Mutating a minibinder against a primase/polymerase domain protein

The target, a DNA primase/polymerase bifunctional N-terminal domain-containing protein from Actinophytocola, is modelled with this sequence: MNTAALSSIQHRPAPLWLRDLAHGRAAYEELLGWPVSVRVSERVLCVAVGNALSAVSMPAPLGALVRKELGVALQCGPVFSDPDGARWSFLTRPPEELRPGVAGELARFDVAVAGRGAHLVVPTSPSGGSVVRTWRWLEPPAPGRSLPPAYPVIAVVRRLAERPDMAA

The starting binder has 76 residues: SIDVKKVLAEETGIPDPKYKNFVLEVFLQFLGEKYGIPKSAVEDLLNSFSDEKFLEFLKKHGLTVEDFLKVIRENV

Backbone model:
């Protein structure tokens, strides 16, 4: 063990952002089993969209209605907001074989389903209580709980978005 | 002759071995961004990492261990 090298850095602790990302990645893996990666240019954690995880993202006003309705039905999984509070992402299991054109229909309402191979930015910590103007959990993920299926989220989105817009 | 993960732990102030792979990933990304190394080359190194392959990677890109140390120190 090189004790001298450790001494040379004792007066300059690691930057808070680096420690937070290190702790956050470990927490996602240890508590939830989510393998997350780091994107250093933006100082964020990401999760790969694939066999276990996807997301439905949408404008916050629509998200608030969807979250409330899913909550009543006990079908709401984790939800997080972007830093500006403009877009909410609903975490789900990947949708099974989406019908052609469903993504196009959802795009009319500014709703996107994360595709395989995408990387989804997630809040730095899996616990709630994040600072305003950060990626932050609105419905934090729970250890030991599976993500919900995507179809209830998509169904609620389509129903609610069509009602405010009577033009088709 | 070099223990890259140990050097990273010492230089970054994150000595816990639990975070060795995280710290390596971070600083290889910084190195690649500074010197314009493709993300795929960085990912290939990470996927089959060894200290020997790291030294070969630096040499291939015209870099030295001191260049890597500078990158670490600039970002801590």
């Amino acid at each position: 063990m090189n004790t001298a090298a450790l001494s040379s850095i004792q007066h300059r602790p690691a930057p808070l952002w680096l420690r937070d990302l290190a702790h956050g990645r470990a927490a996602y893996e240890e508590l939830l089993g989510w393998p997350v990666s780091v994107r250093v240019s933006e100082r964020v954690l990401c999760v790969a969209v694939g066999n276990a995880l996807s997301a439905v993202s949408m404008p916050a006003p629509l998200g608030a209605l969807v979250r409330k309705e899913l909550g009543v039905a006990l079908q709401c999984g984790p939800v997080f907001s972007d830093p500006d509070g403009a877009r909410w992402s609903f975490l789900t299991r990947p949708p099974e074989e989406l019908r052609p054109g469903v993504a196009g229909e959802l795009a009319r309402f500014d709703v996107a389903v994360a595709g395989r191979g995408a990387h989804l930015v997630v809040p730095t910590s899996p616990s709630g209580g994040s600072v305003v103007r950060t990626w932050r959990w609105l419905e934090p993920p729970a250890p030991g709980r599976s993500l919900p299926p995507a179809y209830p989220v998509i169904a609620v989105v389509r129903r609610l978005a069509e009602r405010p817009d009577m033009a088709a | 002759s070099i223990d890259v993960k140990k050097v990273l732990a010492e230089e970054t102030g994150i000595p816990d071995p639990k975070y060795k792979n995280f710290v390596l990933e971070v600083f290889l990304q910084f190195l690649g961004e500074k010197y314009g190394i493709p993300k795929s080359a960085v990912e290939d190194l990470l996927n089959s990492f060894s200290d020997e392959k790291f030294l070969e990677f630096l040499k291939k890109h015209g870099l030295t261990v001191e260049d890597f140390l500078k990158v670490i120190r600039e970002n801590v």

The site combines a helical stretch of the target, including Trp17, Leu18, Leu21, Ala22 and Arg25, with the loop before it and the nearby Val38 and Val40. The binder's second helix lies across this largely hydrophobic surface, presenting Phe22, Glu25, Val26, Phe27, Gln29 and Phe30, while the preceding loop contributes Ile14, Lys18 and Tyr19.

Every structure and outcome here is a computer prediction, and nothing has been measured. Each step is compared with the reference, the best design up to that point.

What does F22W, in the binder's second helix, do? Result: a large predicted loss. Phe22 nestles among the target's Leu18, Leu21, Ala22, Arg25 and Val38, whereas the tryptophan variant cannot be placed reliably. The larger double ring probably does not fit such close surroundings.

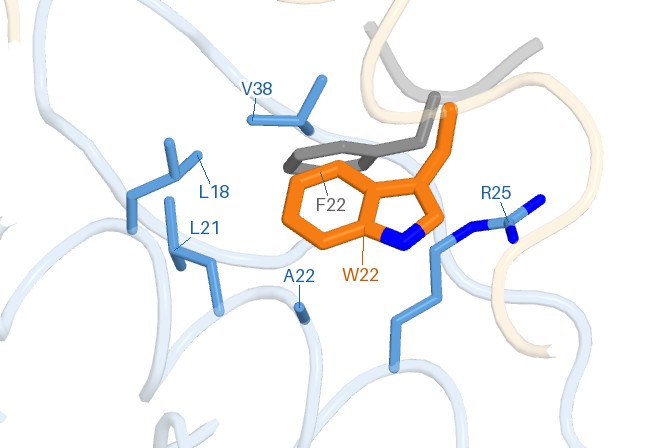
F22W beside the target's Leu18, Leu21, Ala22, Arg25 and Val38, with the old side chain gray, the new one orange and target residues blue. Here and below, any dashes link polar atoms that lie close in one sampled model; only those that persist from model to model count as bonds in the text.

How about Y35F, further along that helix? Result: predicted binding is essentially unchanged, and the reference stays. Neither ring makes a lasting contact with the target, so the lost hydroxyl seems to matter little.

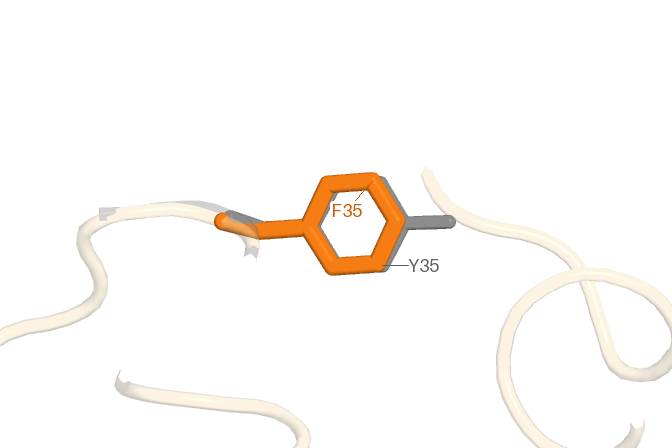
Y35F, with no target residue near enough to draw.

What happens with V26I, which adds one carbon? Result: the variant is predicted to bind more weakly. Isoleucine touches the target's Leu18, Val38 and Val40 just as valine does, but the binder's Phe22 loses contact with Leu18. The extra bulk may disturb the neighboring packing.

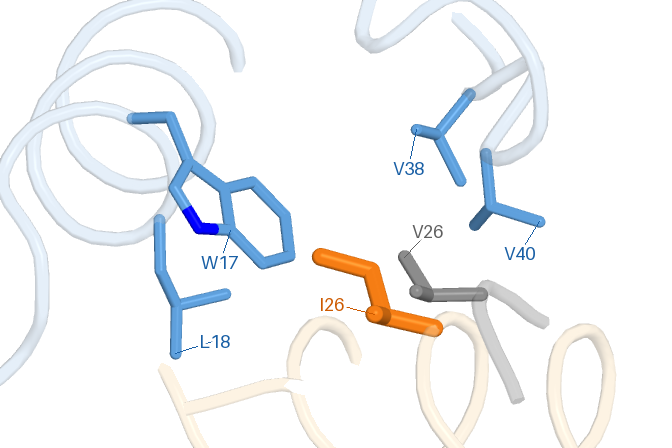
V26I with the target's Trp17, Leu18, Val38 and Val40.

And F30V, one helical turn along? Result: it is expected to hurt badly. Phe30 rests against the target's Trp17 and Val40, while valine reaches only Val40. A short side chain likely leaves too much of this hydrophobic patch uncovered.

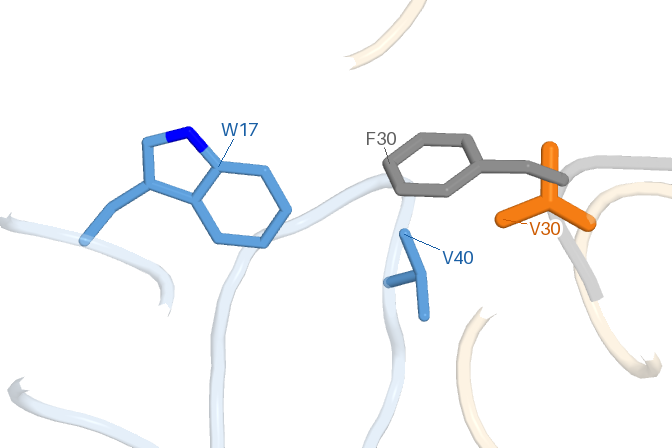
F30V with the target's Trp17 and Val40.

What follows from the charge reversal E25R? Result: a predicted gain, and this becomes the reference. The binder's Glu25 forms a salt bridge with the target's Arg25 and a hydrogen bond to the backbone of Val38. Arginine gives up both and keeps only the packing against Val38. Elsewhere, the binder's Val26 gains the target's Trp17 while Phe22 loses Leu18. These contacts do not readily explain the gain, but they show that a modelled salt bridge can be dispensable.

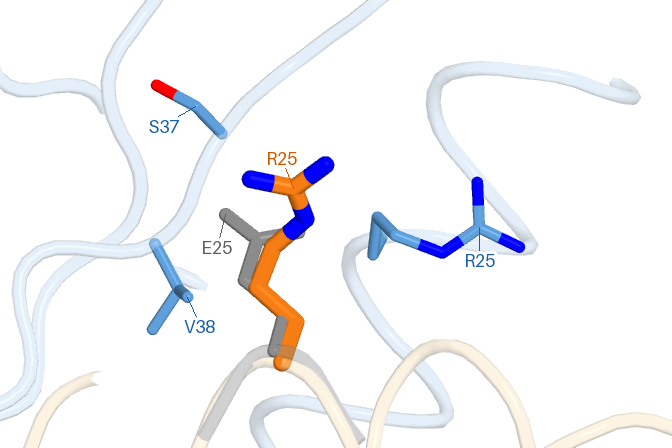
E25R with the target's Arg25, Ser37 and Val38.

How does F30A fare? Result: predicted binding is sharply reduced. Alanine loses the target's Trp17 and only grazes Val40. The binder's Asn75 picks up a backbone hydrogen bond with Trp17, but its Gln29 loses those to Val38 and Val40. Removing the ring seems to unsettle the neighbor's polar contacts too.

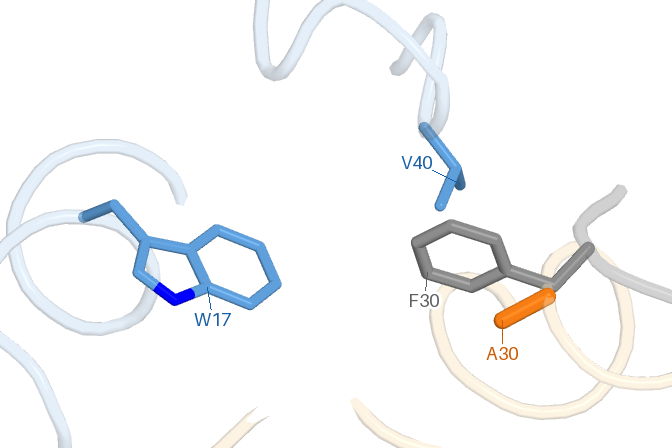
F30A with the target's Trp17 and Val40.

What about Q29V, next door? Result: the variant is far inferior by the score. Glutamine hydrogen-bonds to the backbone of the target's Val38 and Val40. Valine still touches Val40, but its side chain cannot form such bonds, which plausibly accounts for the loss. The binder's Thr12 also parts from Leu18, and its Val26 from Val38.

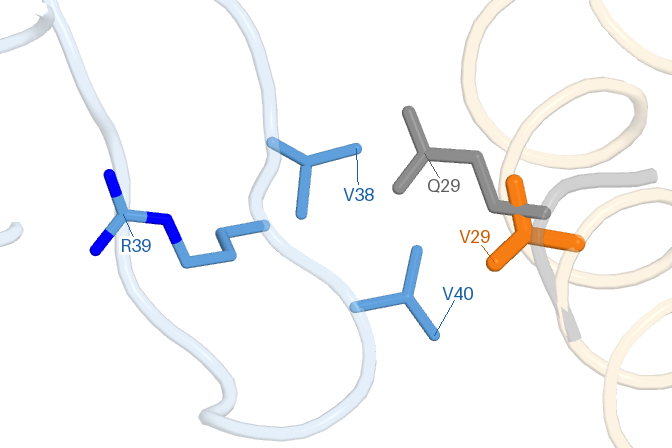
Q29V with the target's Val38, Arg39 and Val40.

What do A9P, in the first helix, and Q29K do together? Result: the pair is predicted to bind more tightly, and both are carried forward. Lysine keeps the hydrogen bond to the target's Val38 backbone, drops the one to Val40, and lays its long chain against both valines. The binder's Thr12 loses Leu18. Position 9 has no regular target contact before or after, but proline could alter the fold, so neither mutation can take the credit alone.

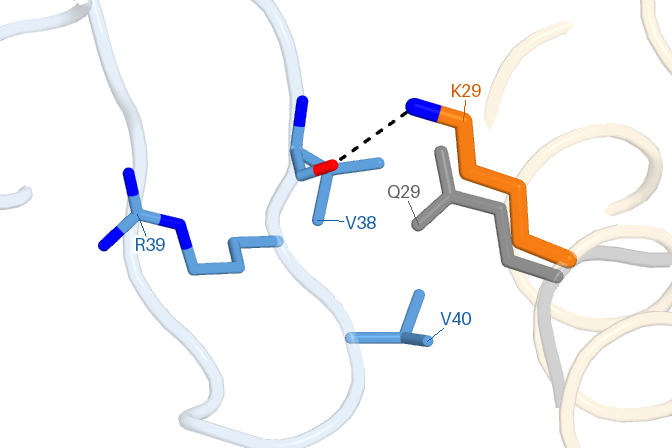
Q29K with the target's Val38, Arg39 and Val40.

What comes of G13V, in the loop, with R25V, in the second helix? Result: a heavy predicted loss. In the reference, the binder's Gly13 brushes the target's Arg12 and Ala14, and the binder's Arg25 leans on Val38. The variant yields no trustworthy complex. Valine may restrict a loop that needs glycine's freedom, or suit the helix less well than arginine, and this step cannot tell which.

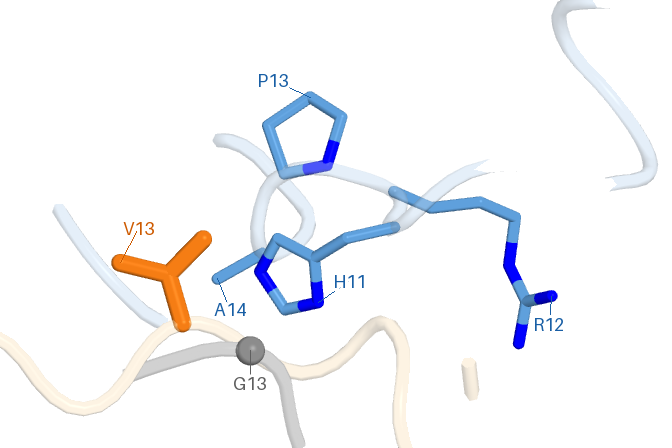
G13V, overlaid on the reference pose, with the target's His11, Arg12, Pro13 and Ala14.

How does the loop mutation I14K turn out? Result: binding is predicted to be much weaker. Ile14 sits against the target's Ala14 and Leu18, and with lysine the binder's placement becomes uncertain. A charge is probably unwelcome on this nonpolar surface, particularly near the target's Arg19.

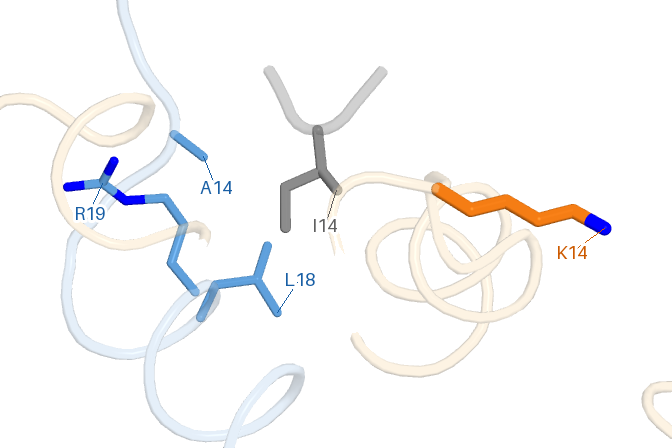
I14K, overlaid on the reference pose, with the target's Ala14, Leu18 and Arg19.

What if V26L is combined with K29N? Result: the pair is expected to hurt greatly. Val26 touches the target's Trp17, Leu18, Val38 and Val40, and Lys29 reaches the Val38 backbone, but the variant has no dependable binding arrangement. Leucine may crowd the first position, or asparagine may be too short for the second.

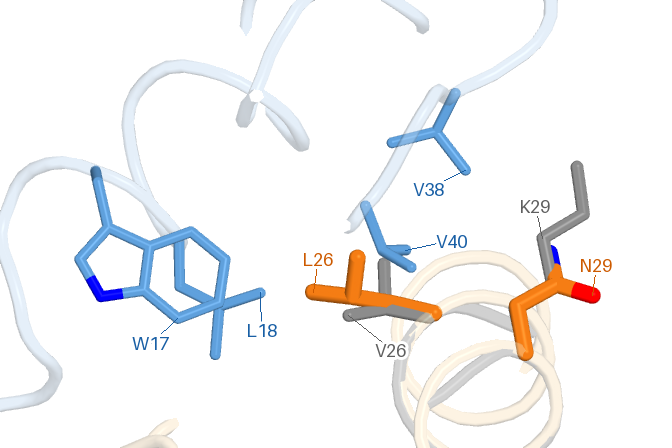
V26L and K29N, overlaid on the reference pose, with the target's Trp17, Leu18, Val38 and Val40.

What does V26I do in the present reference? Result: predicted binding is reduced, this time severely, and the complex can no longer be modelled with confidence. Valine now touches the target's Trp17 as well as Leu18, Val38 and Val40, so there may be even less room for another carbon.

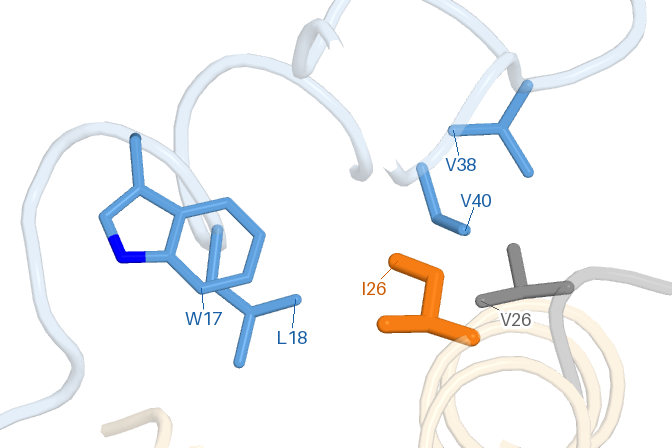
V26I with the target's Trp17, Leu18, Val38 and Val40.

How does I14F turn out? Result: predicted binding is improved, giving a new reference. Phenylalanine keeps isoleucine's contacts with the target's Ala14 and Leu18 and extends to Arg19 and Ala22. The binder's Gly13 also gains a backbone-to-backbone hydrogen bond with Ala14. Taken with the lysine result, this suggests a surface with room for a larger side chain, provided it is hydrophobic.

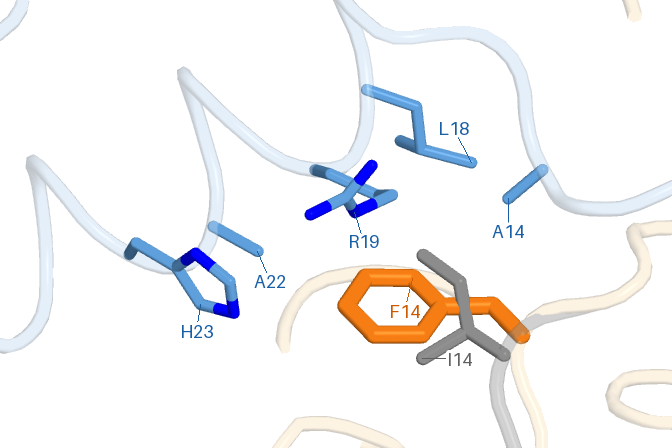
I14F, with the earlier binder overlaid on the new pose, beside the target's Ala14, Leu18, Arg19, Ala22 and His23.

And F30L? Result: predicted binding is about the same, so Phe30 stays. Leucine touches the target's Val40 but not Trp17. The binder's Glu33 gains packing on Val40 and its Asn75 a backbone hydrogen bond with Trp17, while Lys29 stops packing on Val38. Since valine and alanine also lose Trp17 and fare much worse, sufficient hydrophobic bulk seems to matter more than that one contact.

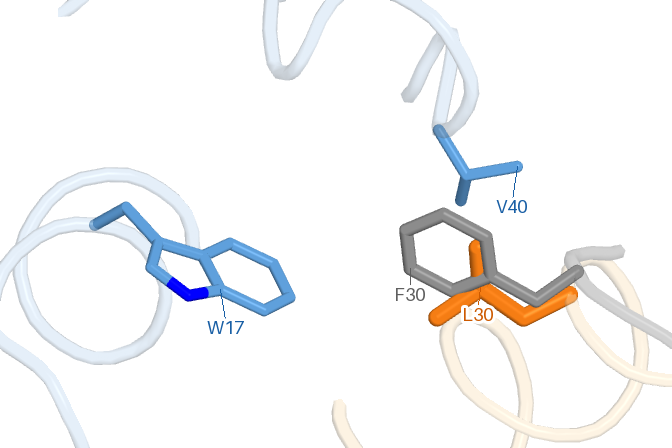
F30L with the target's Trp17 and Val40.

What does the flexible side chain of V26M bring? Result: a large predicted loss. Valine's fit among the target's Trp17, Leu18, Val38 and Val40 gives way to a complex too uncertain to interpret. Every replacement tried here is larger than valine, which points to limited space.

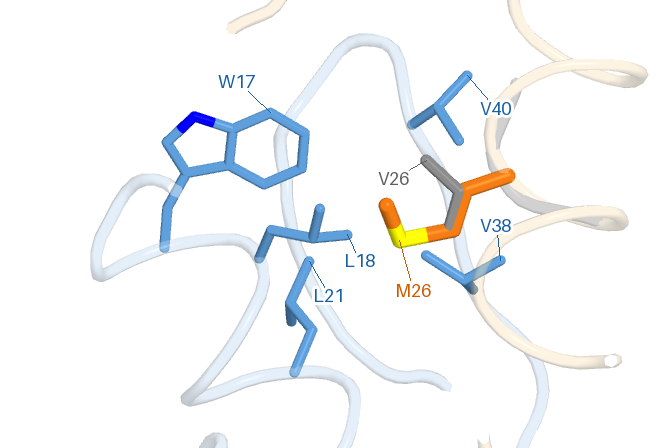
V26M, overlaid on the reference pose, with the target's Trp17, Leu18, Leu21, Val38 and Val40.

What about the charge reversal E33R, late in the second helix? Result: the variant is predicted to bind far more weakly. Glu33 only skims the target's Val40 and Ser41, yet with arginine no reliable placement emerges. Such light contacts do not explain so large an effect.

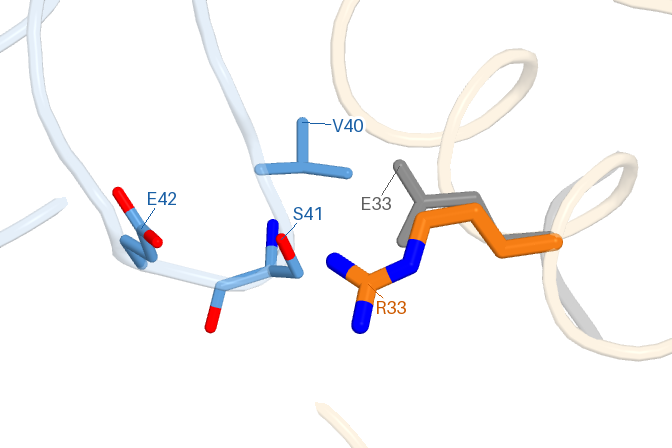
E33R, overlaid on the reference pose, with the target's Val40, Ser41 and Glu42.

How does E33Y compare? Result: it is much inferior by the score. Tyrosine finds no stable contact in place of glutamate's light touch on the target's Val40 and Ser41, and the binder shifts position. Both replacements are bulkier and remove a negative charge, but whether either feature is responsible remains unclear.

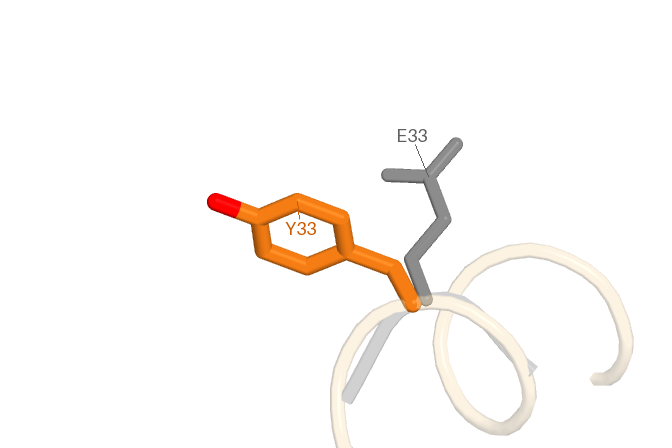
E33Y, with the earlier binder overlaid on the new pose and no target residue near enough to draw.

The best design overall carries A9P, I14F, E25R and Q29K. It is predicted to bind much more tightly than the starting binder, with a confidently modelled interface.

Its sequence is: SIDVKKVLPEETGFPDPKYKNFVLRVFLKFLGEKYGIPKSAVEDLLNSFSDEKFLEFLKKHGLTVEDFLKVIRENV

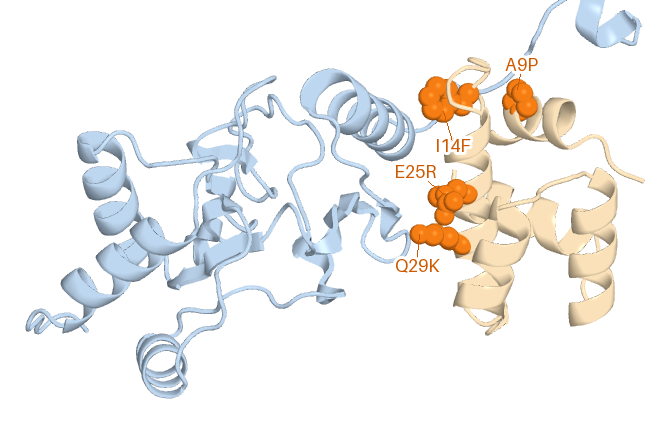
The whole final complex, with the target pale blue, the binder pale orange and the side chains that differ from the start as orange spheres.

So what does this target want? The predictions favor a closely fitted hydrophobic face. On the binder, that means phenylalanine at 22 against the target's Leu21, Ala22, Arg25 and Val38, a small valine at 26 among Trp17, Leu18, Val38 and Val40, and phenylalanine or leucine at 30 over Val40. In the loop, they favor phenylalanine at 14, spread along the target's helix beside a backbone hydrogen bond from Gly13.

At the edge of that face, they favor a long hydrogen-bond donor at 29 that reaches the target's Val38 backbone, arginine over glutamate at 25, and keeping Glu33. The binder's Lys18 forms a salt bridge with the target's Glu30, and its Tyr19, Phe27 and Val76 add packing, though none of these is tested. The changes the predictions advise against are enlarging 22 or 26, shrinking 30 to valine or alanine, putting lysine at 14 or valine at 29, and placing arginine or tyrosine at 33.